Nanobody variants against a bacterial citrate lyase acyl carrier protein

Target, citrate lyase acyl carrier protein: MELKVAAVAGTTDKNDIFISIEPSSQGIEISLKSKVMEQFGDNIRETIENTLKDMGISSAKIEAEDNGAVEVVIMSRVQTAVMRSAQSTKYIWK

Starting nanobody (VHH): QVQLVESGGGLVQPGRSLRLSCAASGYTSDILRMAWYRQAPGKQRELVASIFSFGATIYADSVKGRFTISRDNGKNTVYLQMNSLKPEDTAVYYCNVEFDDYWGQGTQVTVSS

Modelled complex:
């Protein structure tokens, strides 16, 4: 899957994660801030990375602000942002 | 030490424009999200707009299409262009950085005929 435009998903509300993604040629770069960064920051980053890999994305710039999202929410927001960036409707709907 | 300095407020007639700016200093790491909030007398502070360092934006429904948030990452400065101002936009406007409990004195915007 190829990213084409910058896109976003999610919110900055409690229990959500805001994801911003844009195309890149320099691998996967993740800038993450989280209310639970100290305890779960590595897990959140890994969830984002694995979701990108499962969707066939090898290069992207990601900004993420987590306000306590559970793993399934993180996966869902990343998937949505990727589909919006790739302008695709063949994956999971929002 | 962290400092947020807002400027650009004033008294204007309905339908006019103002541009707010806010410089952030004292941060030791890159700032992910900068935001504008506002608080009208007797009301709770509410989000007006946010902007992320890659340029993604969030707007309150009440200002969509009228306000534009932008930022200069080199200066850690966020701007709010407020067009088509209405009396209900009257408030003190504050800038803020993600997860930060620091609030400056803000800048007053008054829209009155």
């Amino acid at each position: 899957m190829e990213l084409k435009v910058a896109a976003v998903a999610g919110t900055t509300d409690k229990n959500d994660i805001f994801i911003s993604i844009e195309p890149s040629s320099q691998g996967i770069e993740i800038s993450l801030k989280s209310k639970v960064m100290e305890q779960f920051g590595d897990n959140i980053r890994e969830t984002i990375e694995n979701t990108l890999k499962d969707m066939g994305i090898s290069s992207a710039k990601i900004e993420a602000e987590d306000n306590g999202a559970v793993e399934v929410v993180i996966m869902s927001r990343v998937q949505t942002a990727v589909m919006r960036s790739a302008q695709s409707t063949k994956y999971i709907w929002k | 030490q962290v400092q947020l300095v807002e400027s650009g407020g004033g008294l204007v007639q309905p339908g006019r424009s103002l541009r707010l700016s806010c410089a952030a200093s004292g941060y030791t790491s890159d700032i992910l999200r900068m935001a504008w909030y506002r608080q009208a007398p007797g009301k709770q502070r509410e989000l007006v707009a946010s902007i992320f360092s890659f340029g993604a934006t969030i707007y309150a429904d009440s200002v969509k299409g009228r306000f534009t948030i932008s930022r200069d990452n080199g200066k850690n400065t966020v701007y709010l262009q407020m067009n088509s101002l209405k009396p209900e936009d009257t408030a003190v406007y504050y800038c803020n950085v993600e997860f930060d409990d620091y609030w400056g004195q803000g800048t007053q915007v008054t829209v009155s005929s």

Numbering is sequential along each chain rather than by an antibody scheme. The site lay mostly on the target's strands, with Thr12 and Lys35 in its loops. From binder CDR1, Arg33 formed a salt bridge with target Glu65 and rested against Thr12. Binder Leu32 lay across target Lys33, Glu63 and Glu65, and binder Asp30 made a backbone hydrogen bond with target Lys33. In CDR2, Phe52, Ala56 and Ile58 gathered around target Phe18, while binder Ser53 and Phe54 hydrogen-bonded to target Glu63. In CDR3, Glu98 paired with target Lys33, and binder Phe99 covered target Lys33, Ser34, Lys35 and Glu65.

All structures and effects on binding were computed with a model, not measured. Each variant was made from the best binder so far, the working design, and compared with it.

1. Arg33Ala with Glu98Arg scored far below the starting design. The model could not place this variant reliably, leaving only the old contacts to reason from. Both salt bridges, to target Glu65 and Lys33, had lost their binder partners, and the new arginine would have brought a positive charge toward the lysine. Either mutation could have been responsible.

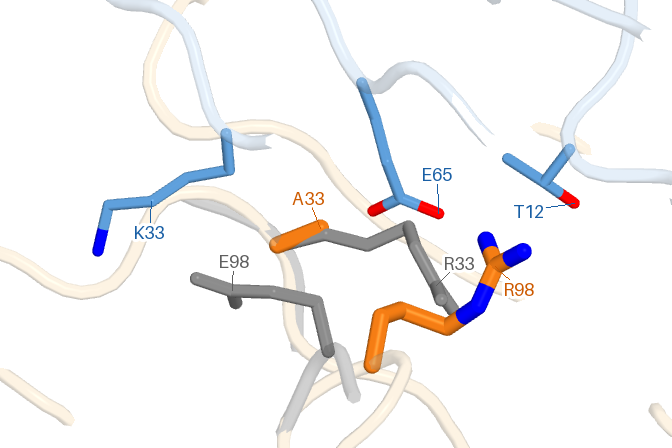
Arg33Ala and Glu98Arg overlaid on the starting pose, with old side chains in gray, new ones in orange, and target Thr12, Lys33 and Glu65 in blue. Each close-up shows one of several predicted models, with close polar atoms joined by dashes; the text counts only contacts that most of the models share.

2. Ser53His with Phe54His ranked far worse, and no dependable binding pose emerged. Both original residues had hydrogen-bonded to target Glu63, and the phenylalanine had also leaned on target Lys61. Adding bulk at one position and polarity at the next may have disturbed this part of CDR2, but the two effects were not separated.

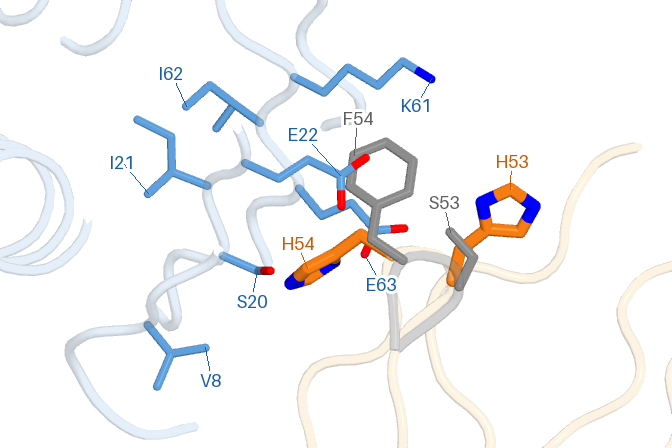
Ser53His and Phe54His superimposed on the starting pose near target Glu22, Lys61 and Glu63.

3. Ser53Asn, Glu98Ala and Phe99Leu together came out ahead in the prediction and were carried into the working design. Binder Asn53 kept the backbone hydrogen bond to target Glu63 but lacked serine's second bond. The alanine gave up the salt bridge and only grazed target Lys33 and Glu65, while the leucine covered the same residues as the phenylalanine had. Binder Asp30 also lost its bond to target Lys33. These changes, mostly losses, did not explain the gain.

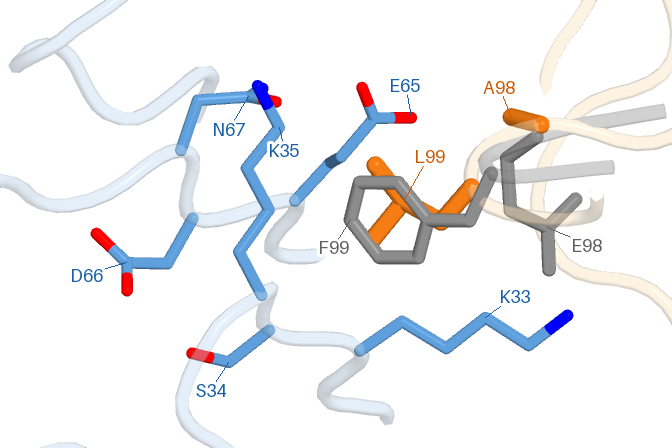
Glu98Ala and Phe99Leu beside target Lys33, Ser34, Lys35 and Glu65.

4. Phe54Asn was predicted to destabilize the complex severely. In the working design, the ring had lain against target Glu22, Lys61, Ile62 and Glu63; with asparagine, the binder's placement was uncertain. Even charged side chains offer nonpolar surface along their carbon stems, and a short polar amide was probably a poor cover for this patch.

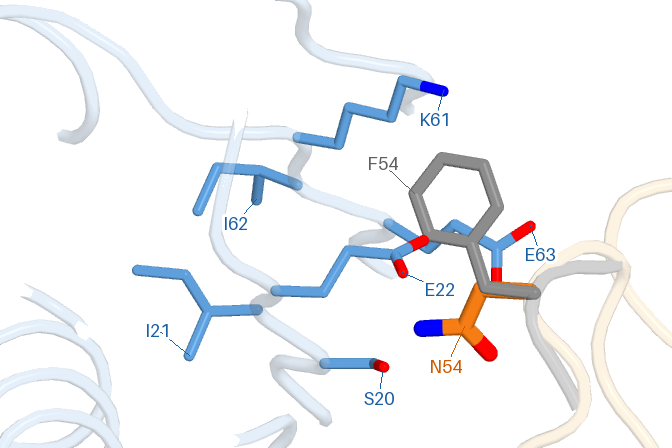
Phe54Asn laid onto the working design's pose, with target Glu22, Lys61, Ile62 and Glu63.

5. With Phe52Leu and Phe54Lys, the modelled interface deteriorated sharply, and the new contacts could not be assigned. Binder Phe52 had touched target Phe18 and Glu65, and leucine offered no flat aromatic face in its place. The new lysine would have been near target Lys61 as well as Glu22 and Glu63, so its charge was not an obvious match.

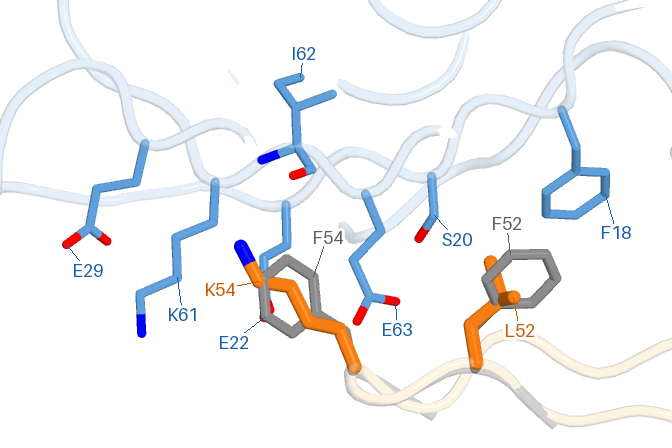
Phe52Leu and Phe54Lys overlaid on the earlier pose among target Phe18, Glu22, Lys61 and Glu63.

6. Asn53Ser with Ala56Met came out far behind in the prediction, without a trustworthy pose. Serine had already bonded to target Glu63 in the starting design, which made the methionine the likelier cause, though it was not tested alone. Binder Ala56 had just brushed target Val8, Phe18 and Ser20, and there may have been no room for a much longer side chain.

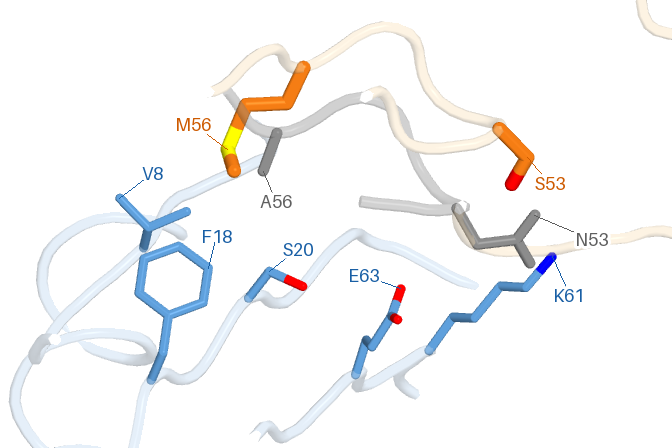
Asn53Ser and Ala56Met with target Val8, Phe18, Ser20 and Glu63.

7. Arg33Leu ranked far worse than the working design, and the model settled on no clear arrangement. The arginine had rested on target Thr12 and paired with target Glu65. Leucine retained hydrocarbon bulk but neither the charge nor the reach, suggesting that nonpolar contact alone was not enough here.

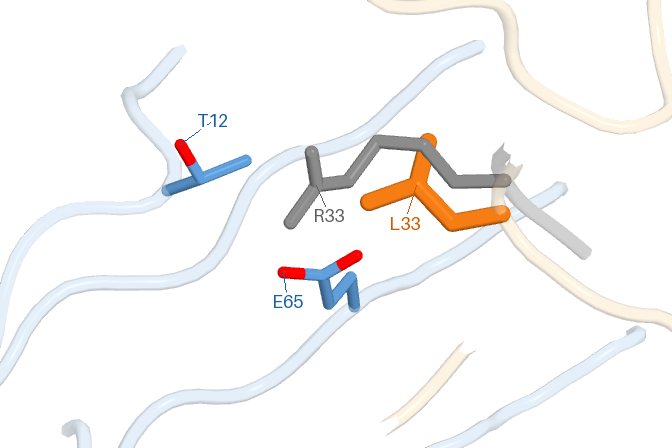
Arg33Leu superimposed on the earlier pose beside target Thr12 and Glu65.

8. Phe52Leu with Leu99Phe scored far below the working design and gave no reliable contacts. The second mutation restored the starting residue over target Lys33, Ser34, Lys35 and Glu65, where both side chains had fitted. Suspicion therefore fell more on the leucine facing target Phe18, shared with variant 5, although this pair could not establish that.

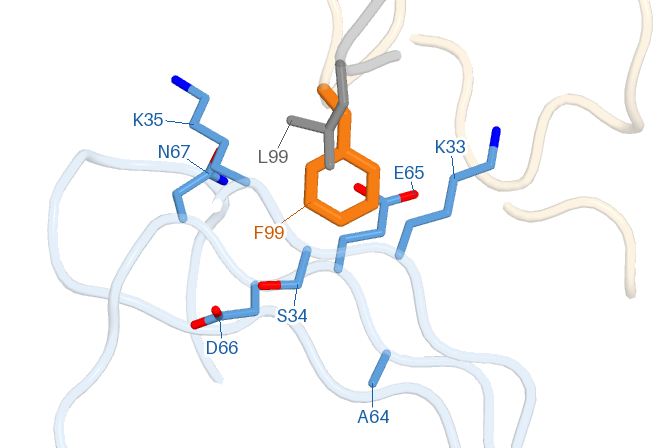
Leu99Phe near target Lys33, Ser34, Lys35 and Glu65.

9. Arg33Tyr with Leu99Pro was predicted to destabilize the complex greatly, and its pose was unresolved. Tyrosine can donate a hydrogen bond but could not replace the ion pair with target Glu65. Proline would have constrained the CDR3 backbone and offered less side chain to target Lys33, Ser34 and Lys35. Both were plausible liabilities.

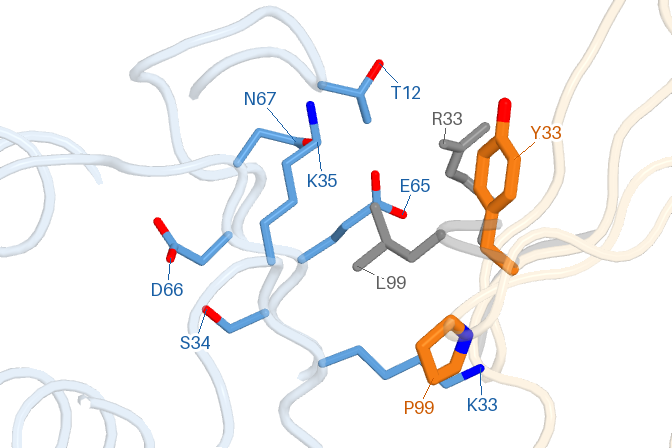
Arg33Tyr and Leu99Pro laid onto the earlier pose, with target Thr12, Lys33, Lys35 and Glu65.

10. Arg33Ser made the modelled interface deteriorate steeply, leaving no credible placement. Serine is polar but uncharged, and probably too short to reach target Thr12 and Glu65. Taken with the leucine result, this pointed to a need for arginine's length and positive charge.

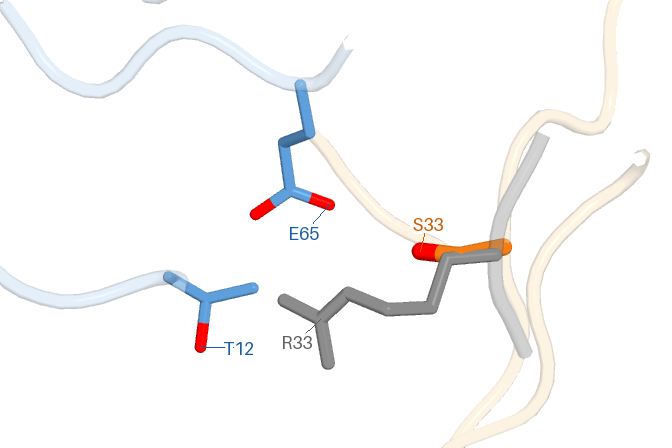
Arg33Ser overlaid on the earlier pose next to target Thr12 and Glu65.

11. Phe54Met scored far above the working design and was carried forward. Methionine kept the backbone hydrogen bond to target Glu63 and the contacts with target Glu22, Lys61 and Glu63, while leaving Ile62 and reaching Ser20 and Ile21. Next door, binder Asn53 gained another hydrogen bond to target Glu63. A flexible, unbranched nonpolar chain seemed to follow the strand surface better than a rigid ring, and may have let its neighbour settle too.

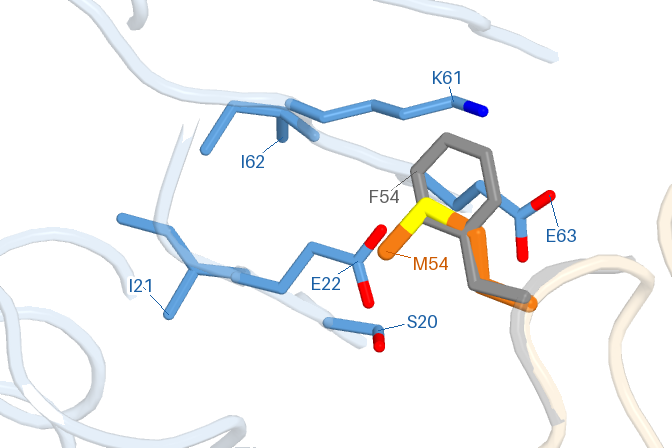
Phe54Met among target Ser20, Ile21, Glu22, Lys61, Ile62 and Glu63.

12. Arg33Gly, Leu99Ile and Asp100Leu together ranked far worse, and the binder could not be positioned with confidence. In the working design, binder Asp100 formed a salt bridge with target Lys33, so this variant removed that acid along with the arginine facing target Glu65. Losing both ion pairs probably mattered more than moving the branch point at binder position 99, but none of the mutations was isolated.

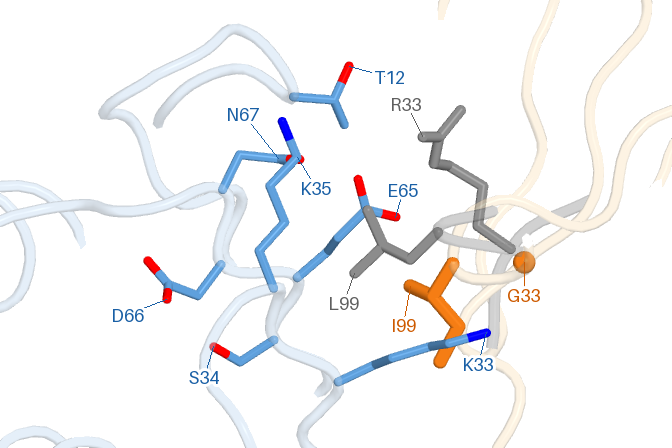
Arg33Gly and Leu99Ile superimposed on the earlier pose, with target Thr12, Lys33, Ser34 and Glu65.

13. Met54Tyr with Val97Thr fell far behind in the prediction and yielded no firm pose. Tyrosine returned a rigid ring, now with a hydroxyl, to where methionine had fitted along target Ser20, Ile21 and Glu22. Binder Val97 had only skimmed target Lys33, though making it polar could have affected CDR3 indirectly.

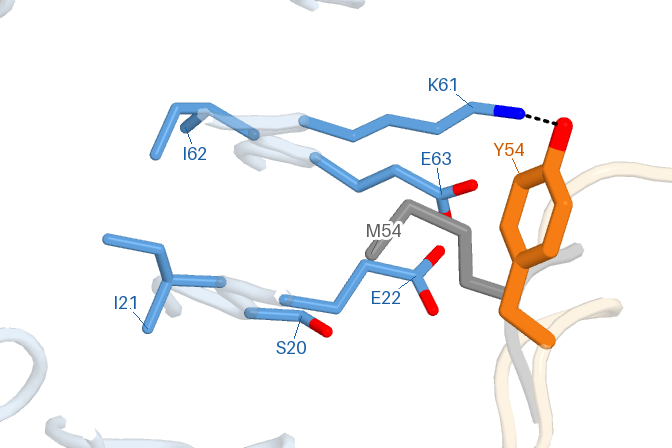
Met54Tyr beside target Ser20, Ile21, Glu22, Lys61 and Glu63.

14. Val97Glu scored below the working design. Like the valine, the glutamate made only glancing contact with target Lys33, and it formed no salt bridge. Meanwhile binder Asp100 lost its bridge to that lysine, binder Phe52 lost contact with target Glu65, and binder Met54 with target Ser20. The extra acid appeared to unsettle existing interactions without adding one of its own.

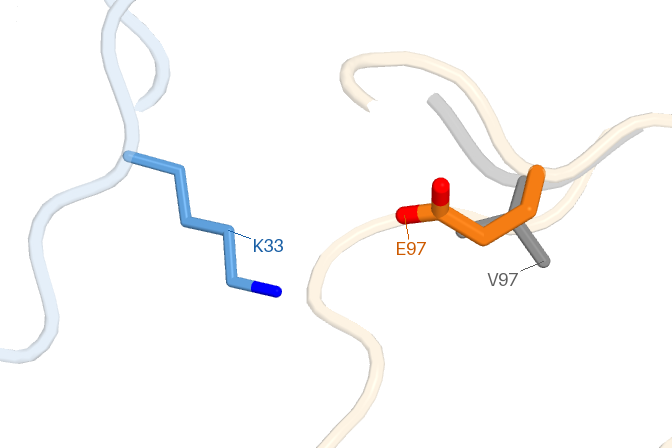
Val97Glu shown with target Lys33.

15. With Arg33Trp and Asp100Trp, the modelled interface deteriorated drastically, and no convincing arrangement was found. The binder again lacked its charged partners for target Glu65 and Lys33. Large neutral rings apparently could not compensate through added surface, and they may also have crowded the site.

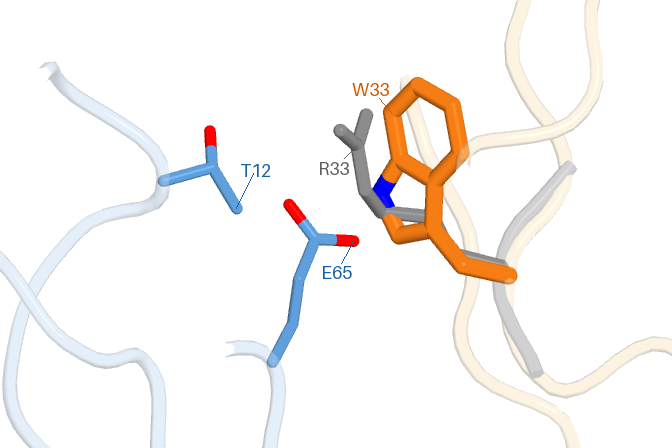
Arg33Trp laid onto the earlier pose near target Thr12 and Glu65.

16. Met54Trp with Leu99Ser ranked far worse, with its binding geometry left in doubt. Tryptophan may have been too broad and stiff for the surface that methionine occupied between target Ser20 and Glu63. Serine would also have withdrawn most of the nonpolar cover from target Lys33, Ser34 and Lys35, so the loss could not be assigned to one position.

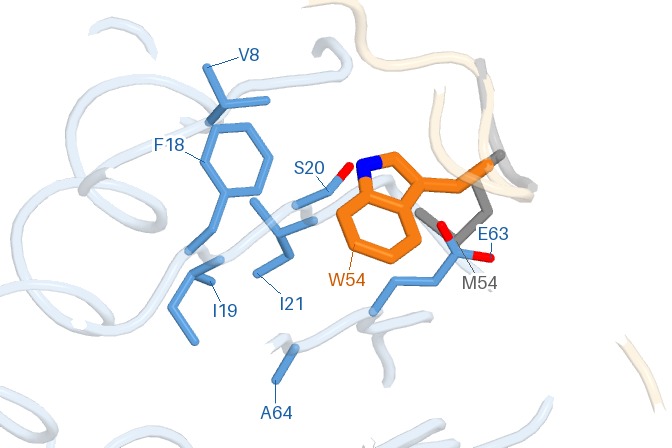
Met54Trp overlaid on the earlier pose, with target Phe18, Ser20, Ile21 and Glu63.

17. Phe52Met with Asn53His was predicted to stabilize the complex, and both mutations joined the working design. Binder Met52 stayed against target Phe18 and exchanged a contact with target Glu65 for one with Glu63. The histidine retained both kinds of hydrogen bond to target Glu63. The pair may have fitted more closely around that glutamate, though neither earned the credit alone. Histidine's acceptance here also suggested that Phe54His had been the greater problem in variant 2, albeit in a different background.

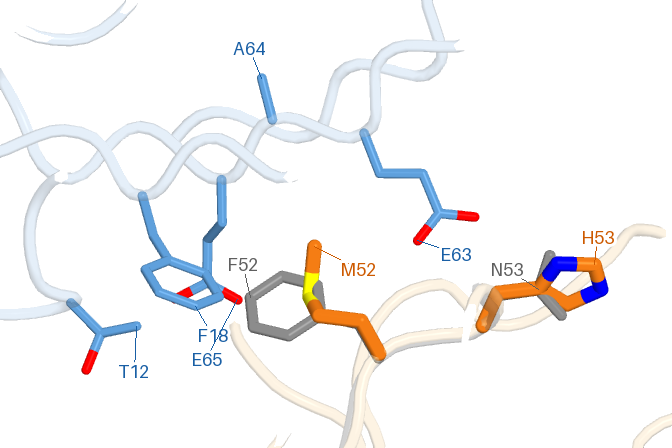
Phe52Met and Asn53His facing target Phe18, Glu63 and Glu65.

18. Met52Leu came out far behind in the prediction and was not kept. The methionine had spanned target Phe18 and Glu63, whereas the leucine variant had no reliable pose, as in variants 5 and 8. Since phenylalanine and methionine were both accepted, hydrophobicity alone seemed insufficient. Leucine's shorter, forked side chain probably lacked the necessary reach or shape.

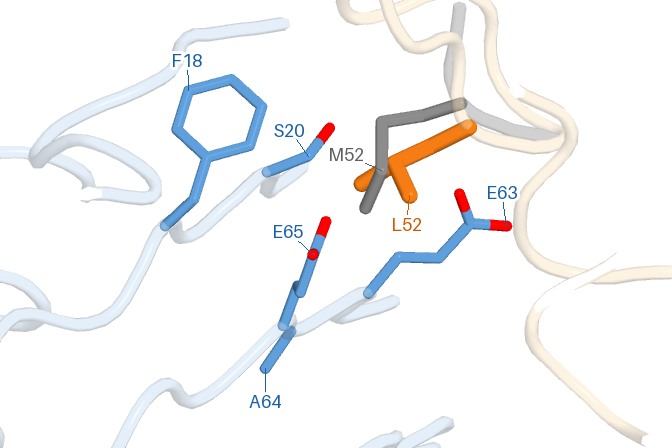
Met52Leu with target Phe18, Ser20, Glu63 and Glu65.

The best design overall was variant 17, which differed from the start by Phe52Met, Ser53His, Phe54Met, Glu98Ala and Phe99Leu. It ranked far better than the starting nanobody, and its interface was predicted with confidence.

Final sequence: QVQLVESGGGLVQPGRSLRLSCAASGYTSDILRMAWYRQAPGKQRELVASIMHMGATIYADSVKGRFTISRDNGKNTVYLQMNSLKPEDTAVYYCNVALDDYWGQGTQVTVSS

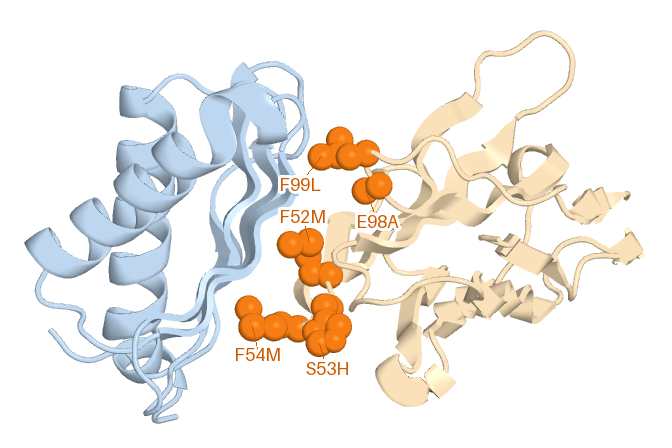
The whole final complex, with the target in pale blue, the binder in pale orange, and side chains that differ from the start as orange spheres.

Against this target, the predictions favored a binder with nonpolar cover over the strands and a few well-placed polar partners. They consistently preferred arginine at binder position 33, against target Thr12 and Glu65. In CDR2 they favored methionine at 54, the clearest single gain, lying along target Ser20 to Glu22, Lys61 and Glu63. Binder position 53 suited a hydrogen-bonding partner for target Glu63, histidine in the best design. Target Phe18 was met by methionine or phenylalanine at binder 52, together with Ala56 and Ile58. In CDR3, the preferred arrangement centred on target Lys33, with a backbone hydrogen bond from binder Ala98, nonpolar contact from Leu99 and a salt bridge from Asp100, though none of these was tested alone.

The predictions argued against replacing binder Arg33, and against leucine at 52, a short polar residue at 54 or an extra acid at 97. On weaker evidence, drawn only from combined mutations, they also disfavored histidine, lysine, tyrosine or tryptophan at 54, added bulk at 56, proline or serine at 99, and loss of the acid at 100.